Q: What surface of the target does the binder cover?

A: The nanobody covers a mostly helical face of a four helix bundle protein from a Deltaproteobacteria bacterium, where hydrophobic side chains lie among charged and polar ones. Every structure and outcome here is computed, and none is measured.

Q: The target sequence is MIKGFIAYDLALELHHKAEALELKHHVKDQLTRATLSVALNLAEGSGKPSHPEKRRFYAIAFGSIREVQAIFQLMRIQDKKLIDKADHVAACLYRLVYKPAA

The starting binder is QVQLVESGGGLVQAGGSLRLSCAASESLSSLYVMGWFRQAPGPEREFVATINLVRGETYYRNSVKGRFTISRDNAKNTVYLQMNNMKPEDTAVYYCAAVLRPSGGRRDRGVYWGQGTQVTVSS

Co-folded model of the target and the binder:
């Protein structure tokens, strides 16, 4: 449970910052759906009783954070603080998915 | 749903050239932006280039500027990445990505990805 807590807080902050961006409607819609997916799947995984069940949701969240990062680059979103926060979330998710505590 | 299929990868010697293609299953007029990413061994997928399909603007990672060119062919629903003066550090699996223009329907993804094509630059 605790392992996903910091990642969840970062994902919520990322989502709220994404909602505050001045973007064209369809770009913002796509971005905020992806940032919300990161947070929701972290929350879902944190509530699961087994490591395989947790990992399933953390993998979905990891796919969503990669989507967020791609949107930033494809749409030329260059807010450094936002990009750094997404990178931090991605690093946390990478460890949750690929480097579980034995 | 949009499908993206990359082609044109392979082995090339340092200093050589390759052209990657990304064929879309829909008209490029239904897409907002397309781009190329690459992934060497490891967890990170690195941005390479993007083209805005509405405005025509292109953008590149600094390390490929002047060597790589992204372009489009609307008649073939295809975006290209021309890679010149290639270096061993360009070795990676290259992925095409796209973002759709607004439509009236729900979408299941914000970014659609191809399956990737391997590019290997030998010294």
């Amino acid at each position: 449970m605790i392992k996903g807590f910091i990642a969840y807080d970062l994902a919520l902050e990322l989502h709220h910052k994404a909602e505050a961006l001045e973007l064209k409607h369809h770009v913002k819609d796509q971005l905020t759906r992806a940032t919300l997916s990161v947070a929701l799947n972290l929350a879902e995984g944190s509530g699961k009783p087994s490591h395989p069940e947790k990992r399933r949701f953390y993998a979905i969240a990891f796919g969503s954070i990669r989507e967020v990062q791609a949107i930033f680059q494809l749409m030329r979103i260059q807010d450094k603080k936002l990009i750094d926060k997404a990178d931090h979330v991605a690093a946390c998710l990478y460890r949750l998915v690929y480097k579980p505590a034995a | 749903q949009v499908q993206l299929v990359e082609s044109g990868g392979g082995l090339v010697q340092a200093g050589g050239s390759l052209r990657l293609s990304c064929a879309a299953s829909e008209s490029l007029s239904s897409l907002y932006v397309m781009g190329w990413f690459r992934q060497a061994p490891g967890p990170e997928r690195e941005f390479v280039a993007t083209i805005n399909l509405v405005r025509g603007e292109t953008y590149y990672r600094n390390s490929v500027k002047g060597r790589f060119t992204i372009s489009r062919d609307n008649a073939k629903n295809t975006v290209y990445l021309q890679m010149n003066n290639m270096k061993p550090e360009d070795t990676a699996v290259y992925y095409c990505a796209a973002v759709l223009r607004p439509s009236g329907g729900r979408r299941d993804r914000g970014v659609y990805w191809g399956q990737g094509t391997q590019v290997t630059v030998s010294s």

How are they numbered?

A: Sequentially along each chain, without an antibody scheme. All replacements are in the binder, and each variant is made from and compared with the baseline, the best design so far.

Q: Binder Glu57 in CDR2 has no steady contact, its neighbour Tyr59 rests on target Arg76, and Val99 in CDR3 grazes target Gln30 and Leu74. Do E57Q, Y59D and V99I together sacrifice binding strength?

A: No, predicted strength improves, and this becomes the baseline. Gln57 brushes target Arg76, Asp59 forms a salt bridge with it, and Ile99 nestles against target Ile71, Leu74 and Met75. Charge pairing and fuller hydrophobic packing may both help, though this variant cannot separate them.

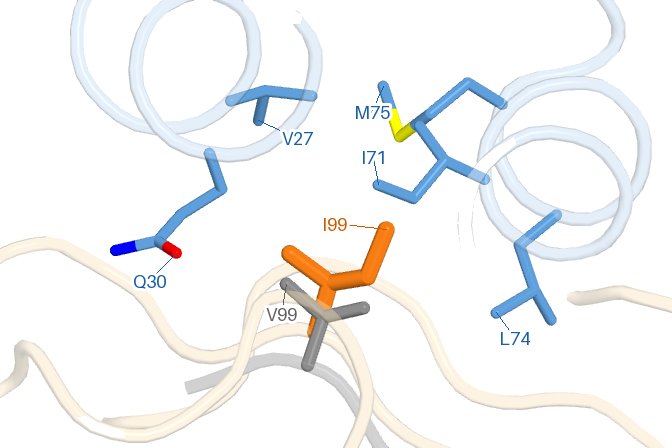
V99I near target Ile71, Leu74 and Met75, with the old side chain gray, the new one orange and target residues blue. Dashes in these pictures mark polar contacts in a single prediction; the text counts only contacts that most of the models share.

Q: Binder Asp59 pairs with target Arg76. In CDR3, Arg101 skims target His26, and Arg109 skims target Gln30 and Glu67. Assess whether D59E, R101L and R109K damage binding.

A: They do; predicted binding suffers badly. No reliable placement emerges, so the loss cannot be traced to any one replacement.

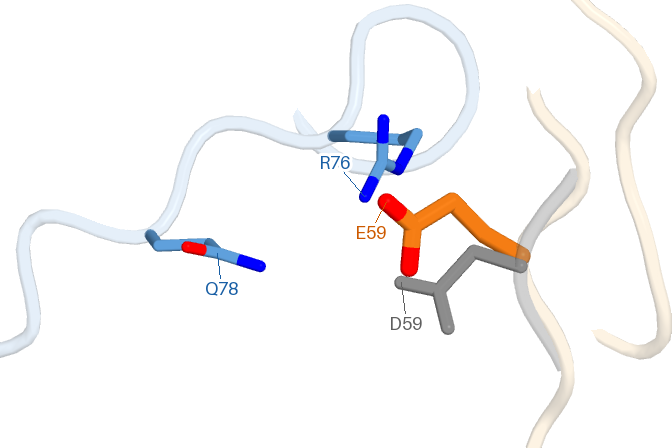
D59E near target Arg76 and Gln78, with the variant overlaid on the earlier pose.

Q: Binder Tyr32 in CDR1 lies against target Lys24, Val27 and Met75. Assuming Y32H were built, would it beat the baseline?

A: Probably not; it is predicted to fall short. Its position on the target is uncertain, but the smaller, more polar ring may cover that patch less well.

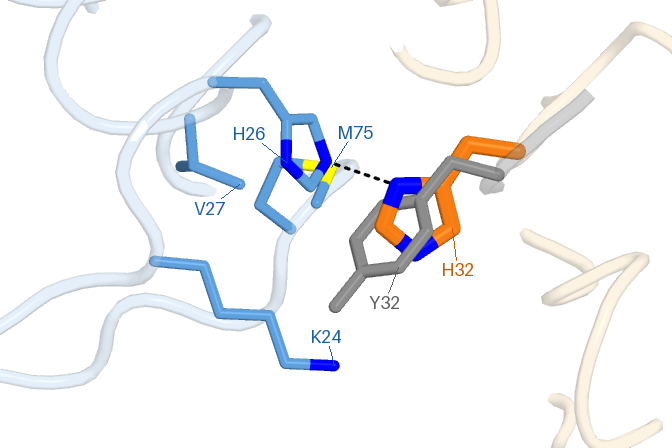
Y32H beside target Lys24, His26, Val27 and Met75.

Q: Binder Ile99 contacts target Ile71, Leu74 and Met75. Would reverting it with I99V strengthen the grip?

A: No, the predicted grip weakens, and no dependable pose results. This isolates position 99, suggesting that isoleucine's extra carbon helps fill the hydrophobic patch.

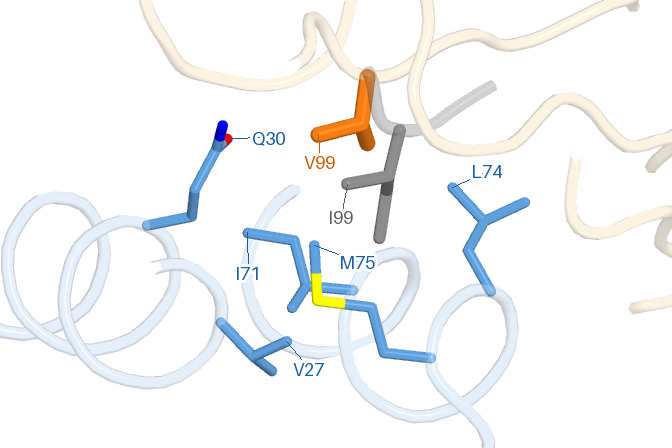
I99V near target Ile71, Leu74 and Met75.

Q: Binder Tyr32 covers target Lys24, Val27 and Met75. Gly35 in CDR1 grazes target Leu74, while Thr50 in CDR2 hydrogen-bonds to that leucine's backbone and touches target Arg76. Are Y32F, G35R and T50D tolerated without loss of affinity?

A: No, much predicted affinity is lost, and the binder's placement is unresolved. Two new charges beside a leucine could be costly, but no single replacement can be blamed.

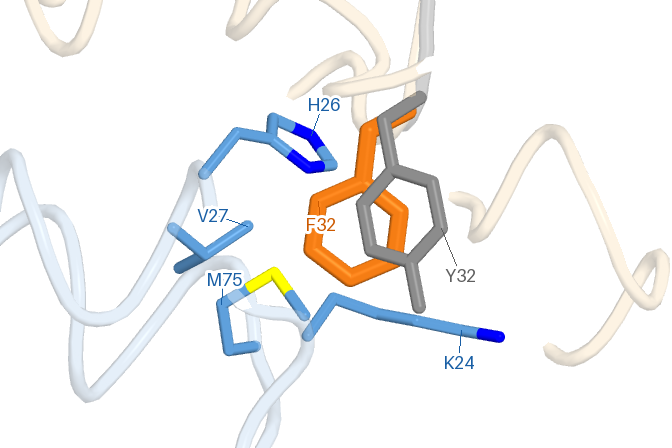
Y32F near target Lys24, His26, Val27 and Met75, overlaid on the earlier pose.

Q: The backbone of binder Leu100 in CDR3 hydrogen-bonds to target His26. Does L100E sacrifice binding strength?

A: Yes, predicted strength drops. Glu100 only brushes that histidine, binder Ile99 loses target Ile71, and a salt bridge from binder Glu44 to target Arg66 disappears. The loop may have shifted.

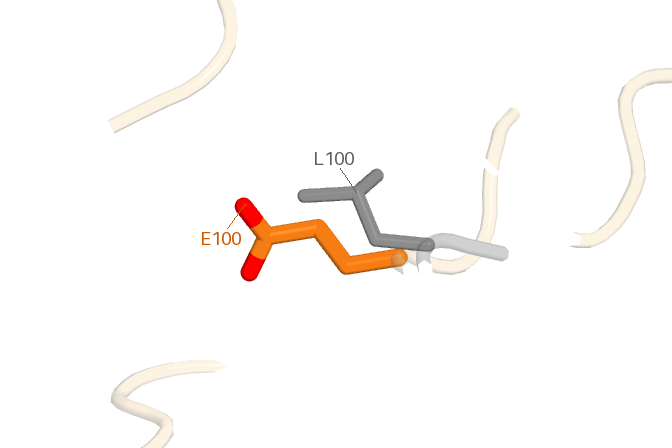
L100E, with no target residue close enough to be drawn.

Q: Assess whether Y32W, replacing the binder tyrosine on target Lys24, Val27 and Met75, damages binding.

A: It does; modelled binding suffers. Trp32 keeps those partners and adds target His26, but binder Ile99 loses target Ile71. The larger ring may disturb neighbouring packing.

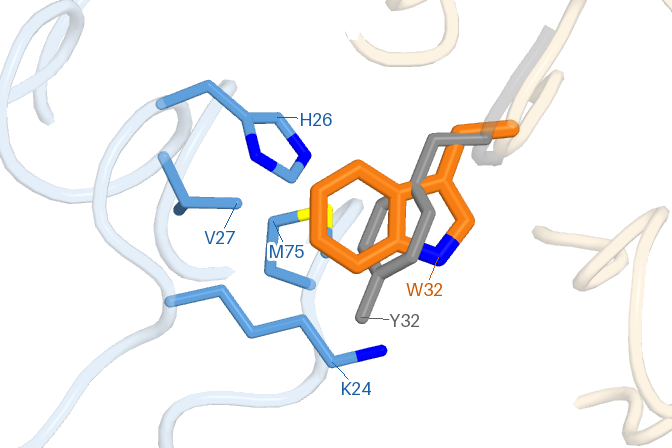
Y32W beside target Lys24, His26, Val27 and Met75.

Q: Binder Gly110 in CDR3 makes backbone hydrogen bonds to target Gln30 and Glu67. Assuming G110R were built, would it beat the baseline?

A: Probably not; it is predicted to fall far short, with no trustworthy pose. Arginine might seem a match for the glutamate, but a backbone this close probably leaves it no room.

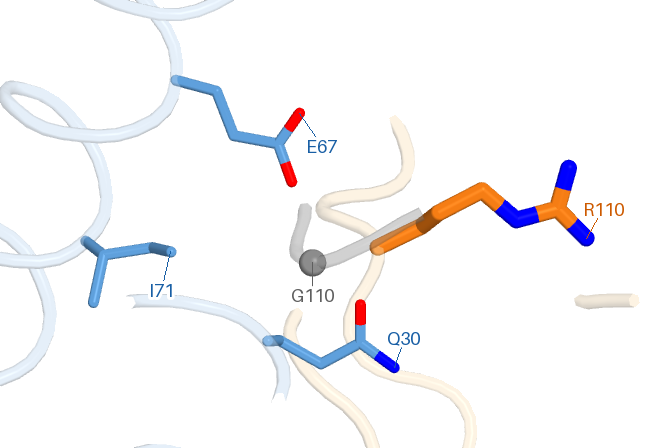
G110R near target Gln30, Glu67 and Ile71, overlaid on the earlier pose.

Q: Would Y32E, trading the binder's ring on target Lys24, Val27 and Met75 for an acid, strengthen the grip?

A: Yes, it strengthens predicted binding and becomes the baseline. Glu32 forms a salt bridge with target Lys24, hydrogen-bonds to target His26 and still touches target Met75, though binder Leu100 loses its bond to His26. Pairing with the lysine likely offers something the rings could not.

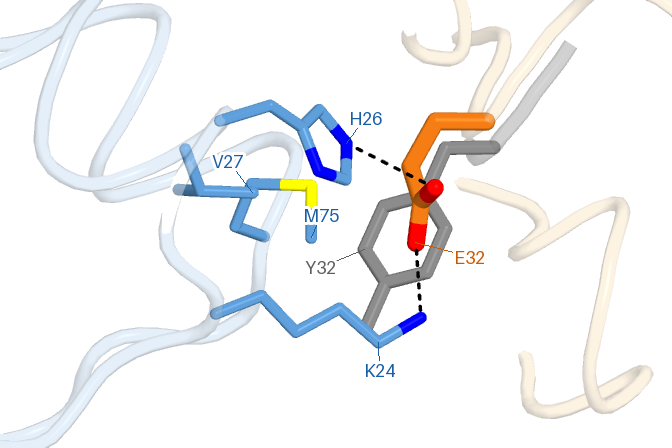
Y32E beside target Lys24, His26, Val27 and Met75.

Q: Binder Gly110 bonds through its backbone to target Glu67. Is G110K tolerated without loss of affinity?

A: No, predicted affinity falls sharply, and the binder finds no clear seat. As with arginine, crowding probably outweighs any charge attraction.

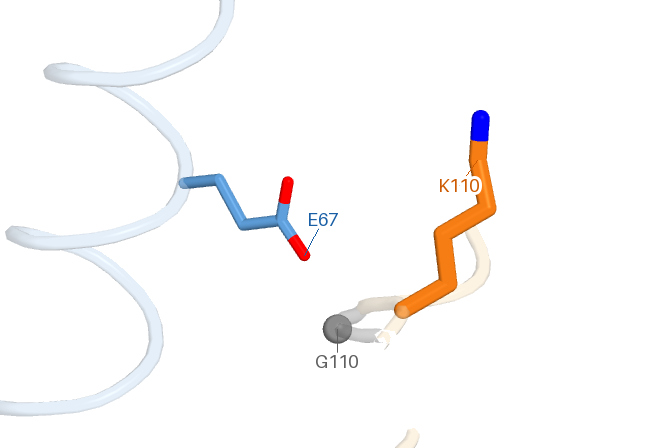
G110K beside target Glu67.

Q: Binder Pro102 in CDR3 leans on target His26. Does P102V sacrifice binding strength?

A: No, predicted strength improves, making this the baseline. Val102 scarcely reaches the histidine, while binder Glu32 settles against target Lys24. Binder Pro43 and Val111 lose packing with target Tyr94 and Glu67, respectively. The contacts don't clearly explain the gain; removing proline may let the loop relax.

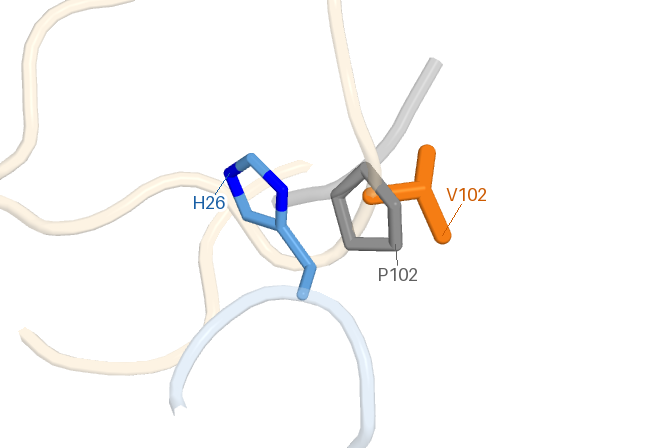
P102V beside target His26.

Q: Assess whether G110T, at the binder glycine whose backbone bonds to target Gln30 and Glu67, damages binding.

A: It does; predicted binding suffers. Thr110 bonds to both and touches target Ile71, but binder Val111 loses target Leu74, and the salt bridge from binder Glu44 to target Arg66 breaks. Even a small side chain seems to displace its neighbours.

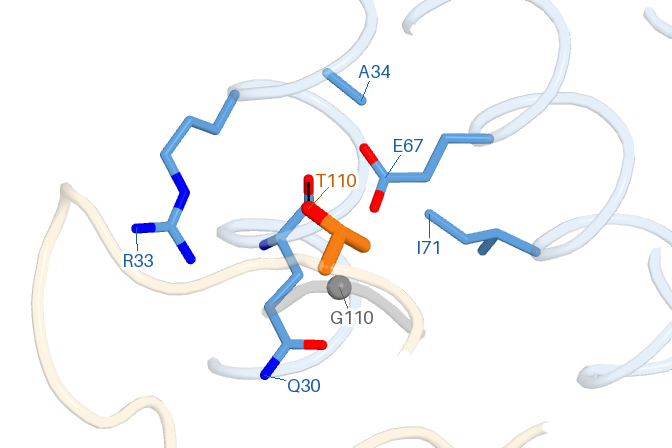
G110T among target Gln30, Arg33, Ala34, Glu67 and Ile71.

Q: Binder Glu32 pairs with target Lys24 and touches Val27 and Met75. Binder Asp59 contacts target Arg76, and Leu100 skims target His26. Assuming E32Y, D59Y and L100E were combined, would they beat the baseline?

A: Probably not; they are predicted to fall far short, without a credible pose. Tyr32 and Glu100 each fared worse in single comparisons, but the share of Tyr59 is unknown.

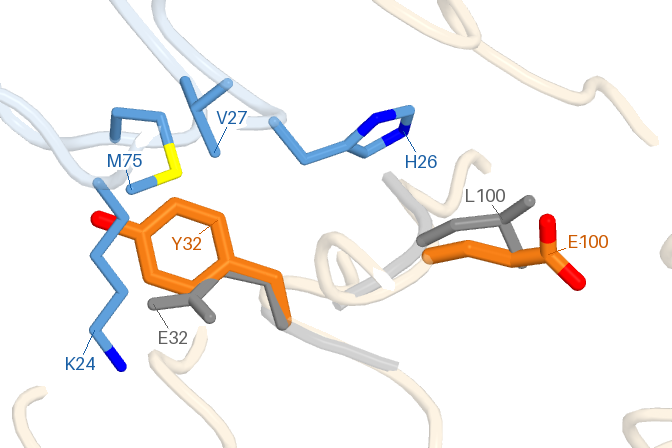
E32Y and L100E with target Lys24, His26, Val27 and Met75, overlaid on the earlier pose.

Q: Would E32L, replacing the binder glutamate that meets target Lys24, Val27 and Met75, strengthen the grip?

A: No, the predicted grip weakens greatly. Leu32 keeps only target Val27, and the binder's Glu44 and Val111 lose their bonds to target Arg66 and Glu67. Hydrophobic contact alone apparently cannot replace the charge pair.

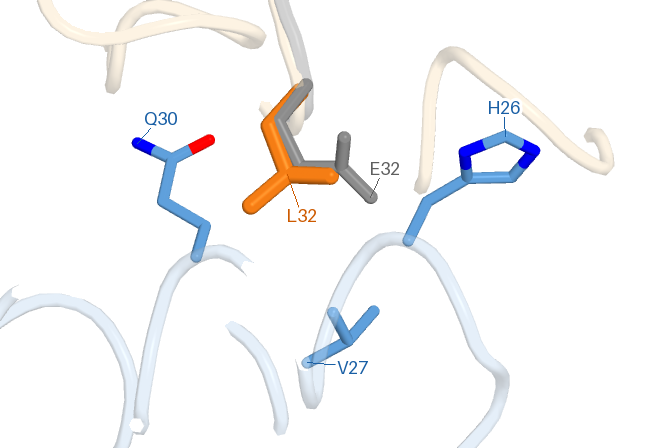
E32L near target His26, Val27 and Gln30, with the old binder overlaid on the new pose.

Q: Binder Val54 in CDR2 grazes target Lys24. Is V54D tolerated without loss of affinity?

A: Yes, predicted affinity is about unchanged, and the baseline stays. Asp54 forms a salt bridge with the lysine, which may add little because binder Glu32 already pairs with it.

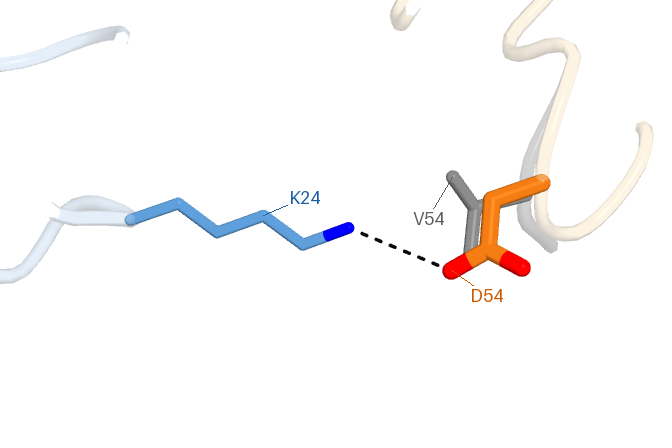
V54D beside target Lys24.

Q: Binder Val102 lightly touches target His26. Does V102T sacrifice binding strength?

A: Yes, predicted strength declines. Thr102 touches it just as lightly, and binder Arg101 and Arg107 gain backbone bonds to target His26 and Arg33. The contacts don't account for the loss.

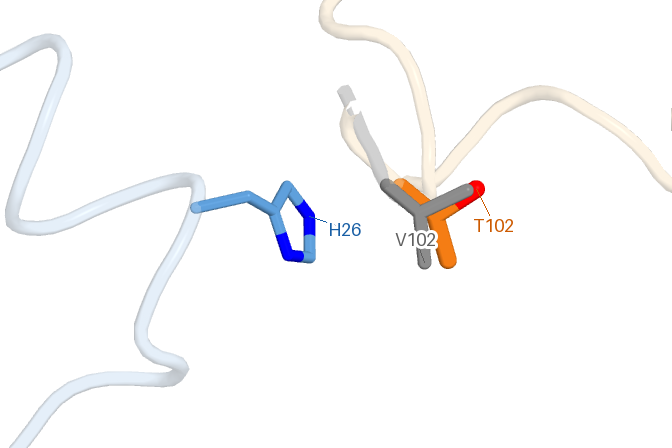
V102T beside target His26.

Q: Binder Val54 skims target Lys24. In CDR3, Ser103 skims target His26, and Asp108 skims target His26, Gln30 and Arg33. Assess whether V54I, S103I and D108S damage binding.

A: They do; predicted binding suffers. Ile54 stays peripheral, Ile103 rests against target His26 and Gln30, and Ser108 makes a backbone bond to target Arg33. These added contacts leave the decline unexplained.

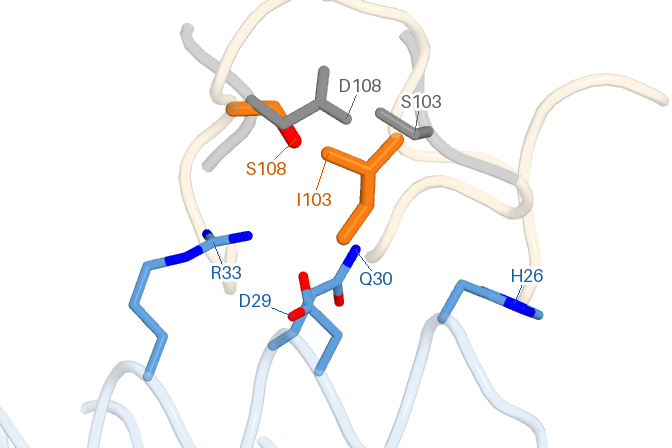
S103I and D108S near target His26, Asp29, Gln30 and Arg33.

Q: Binder Ile99 sits against target Ile71, Leu74 and Met75, Val102 grazes target His26, and Asp108 grazes target His26, Gln30 and Arg33. Assuming I99V, V102P and D108S were combined, would they beat the baseline?

A: Probably not; they are predicted to fall far short. Val99 only brushes target Gln30 and Leu74, Pro102 returns to target His26, and Ser108 bonds to target Gln30 and Arg33. Both reversions undo favorable replacements, which probably contributes; the effect of Ser108 is not isolated.

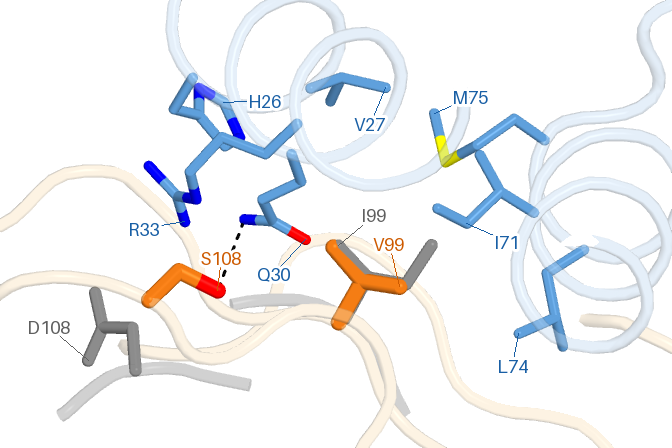
I99V and D108S near target Gln30, Arg33, Ile71, Leu74 and Met75.

Q: Which design is best overall?

A: The one carrying Y32E, E57Q, Y59D, V99I and P102V. It is predicted to bind far better than the start, with a confidently modelled interface.

Its sequence is QVQLVESGGGLVQAGGSLRLSCAASESLSSLEVMGWFRQAPGPEREFVATINLVRGQTDYRNSVKGRFTISRDNAKNTVYLQMNNMKPEDTAVYYCAAILRVSGGRRDRGVYWGQGTQVTVSS

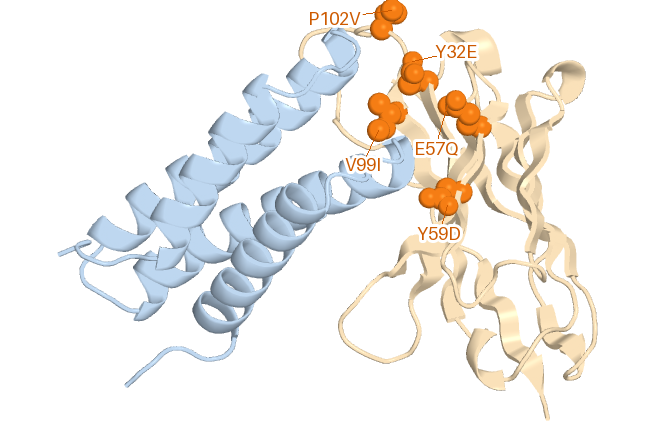
The final complex, with the target pale blue, the binder pale orange and changed side chains as orange spheres.

Q: What does this target want from a binder?

A: The predictions favor hydrophobic cover over target Ala70, Ile71, Leu74 and Met75, supplied by binder Val33, Phe37, Ile99, Val111 and Trp113, with isoleucine preferred to valine at 99. Around that core, they favor binder Glu32 pairing with target Lys24. Binder Glu44 meets target Arg66, and Thr50, Gln57 and Asp59 surround target Arg76, though none of these was tested alone. In CDR3, they favor Leu100, Val102 and a Gly110 whose backbone can reach target Gln30 and Glu67.

They disfavor the side chains tried at binder position 110, especially long basic ones, along with glutamate at 100 and rings or leucine at 32. Extra contacts at the rim are no guarantee of better predicted binding, particularly when core packing is lost.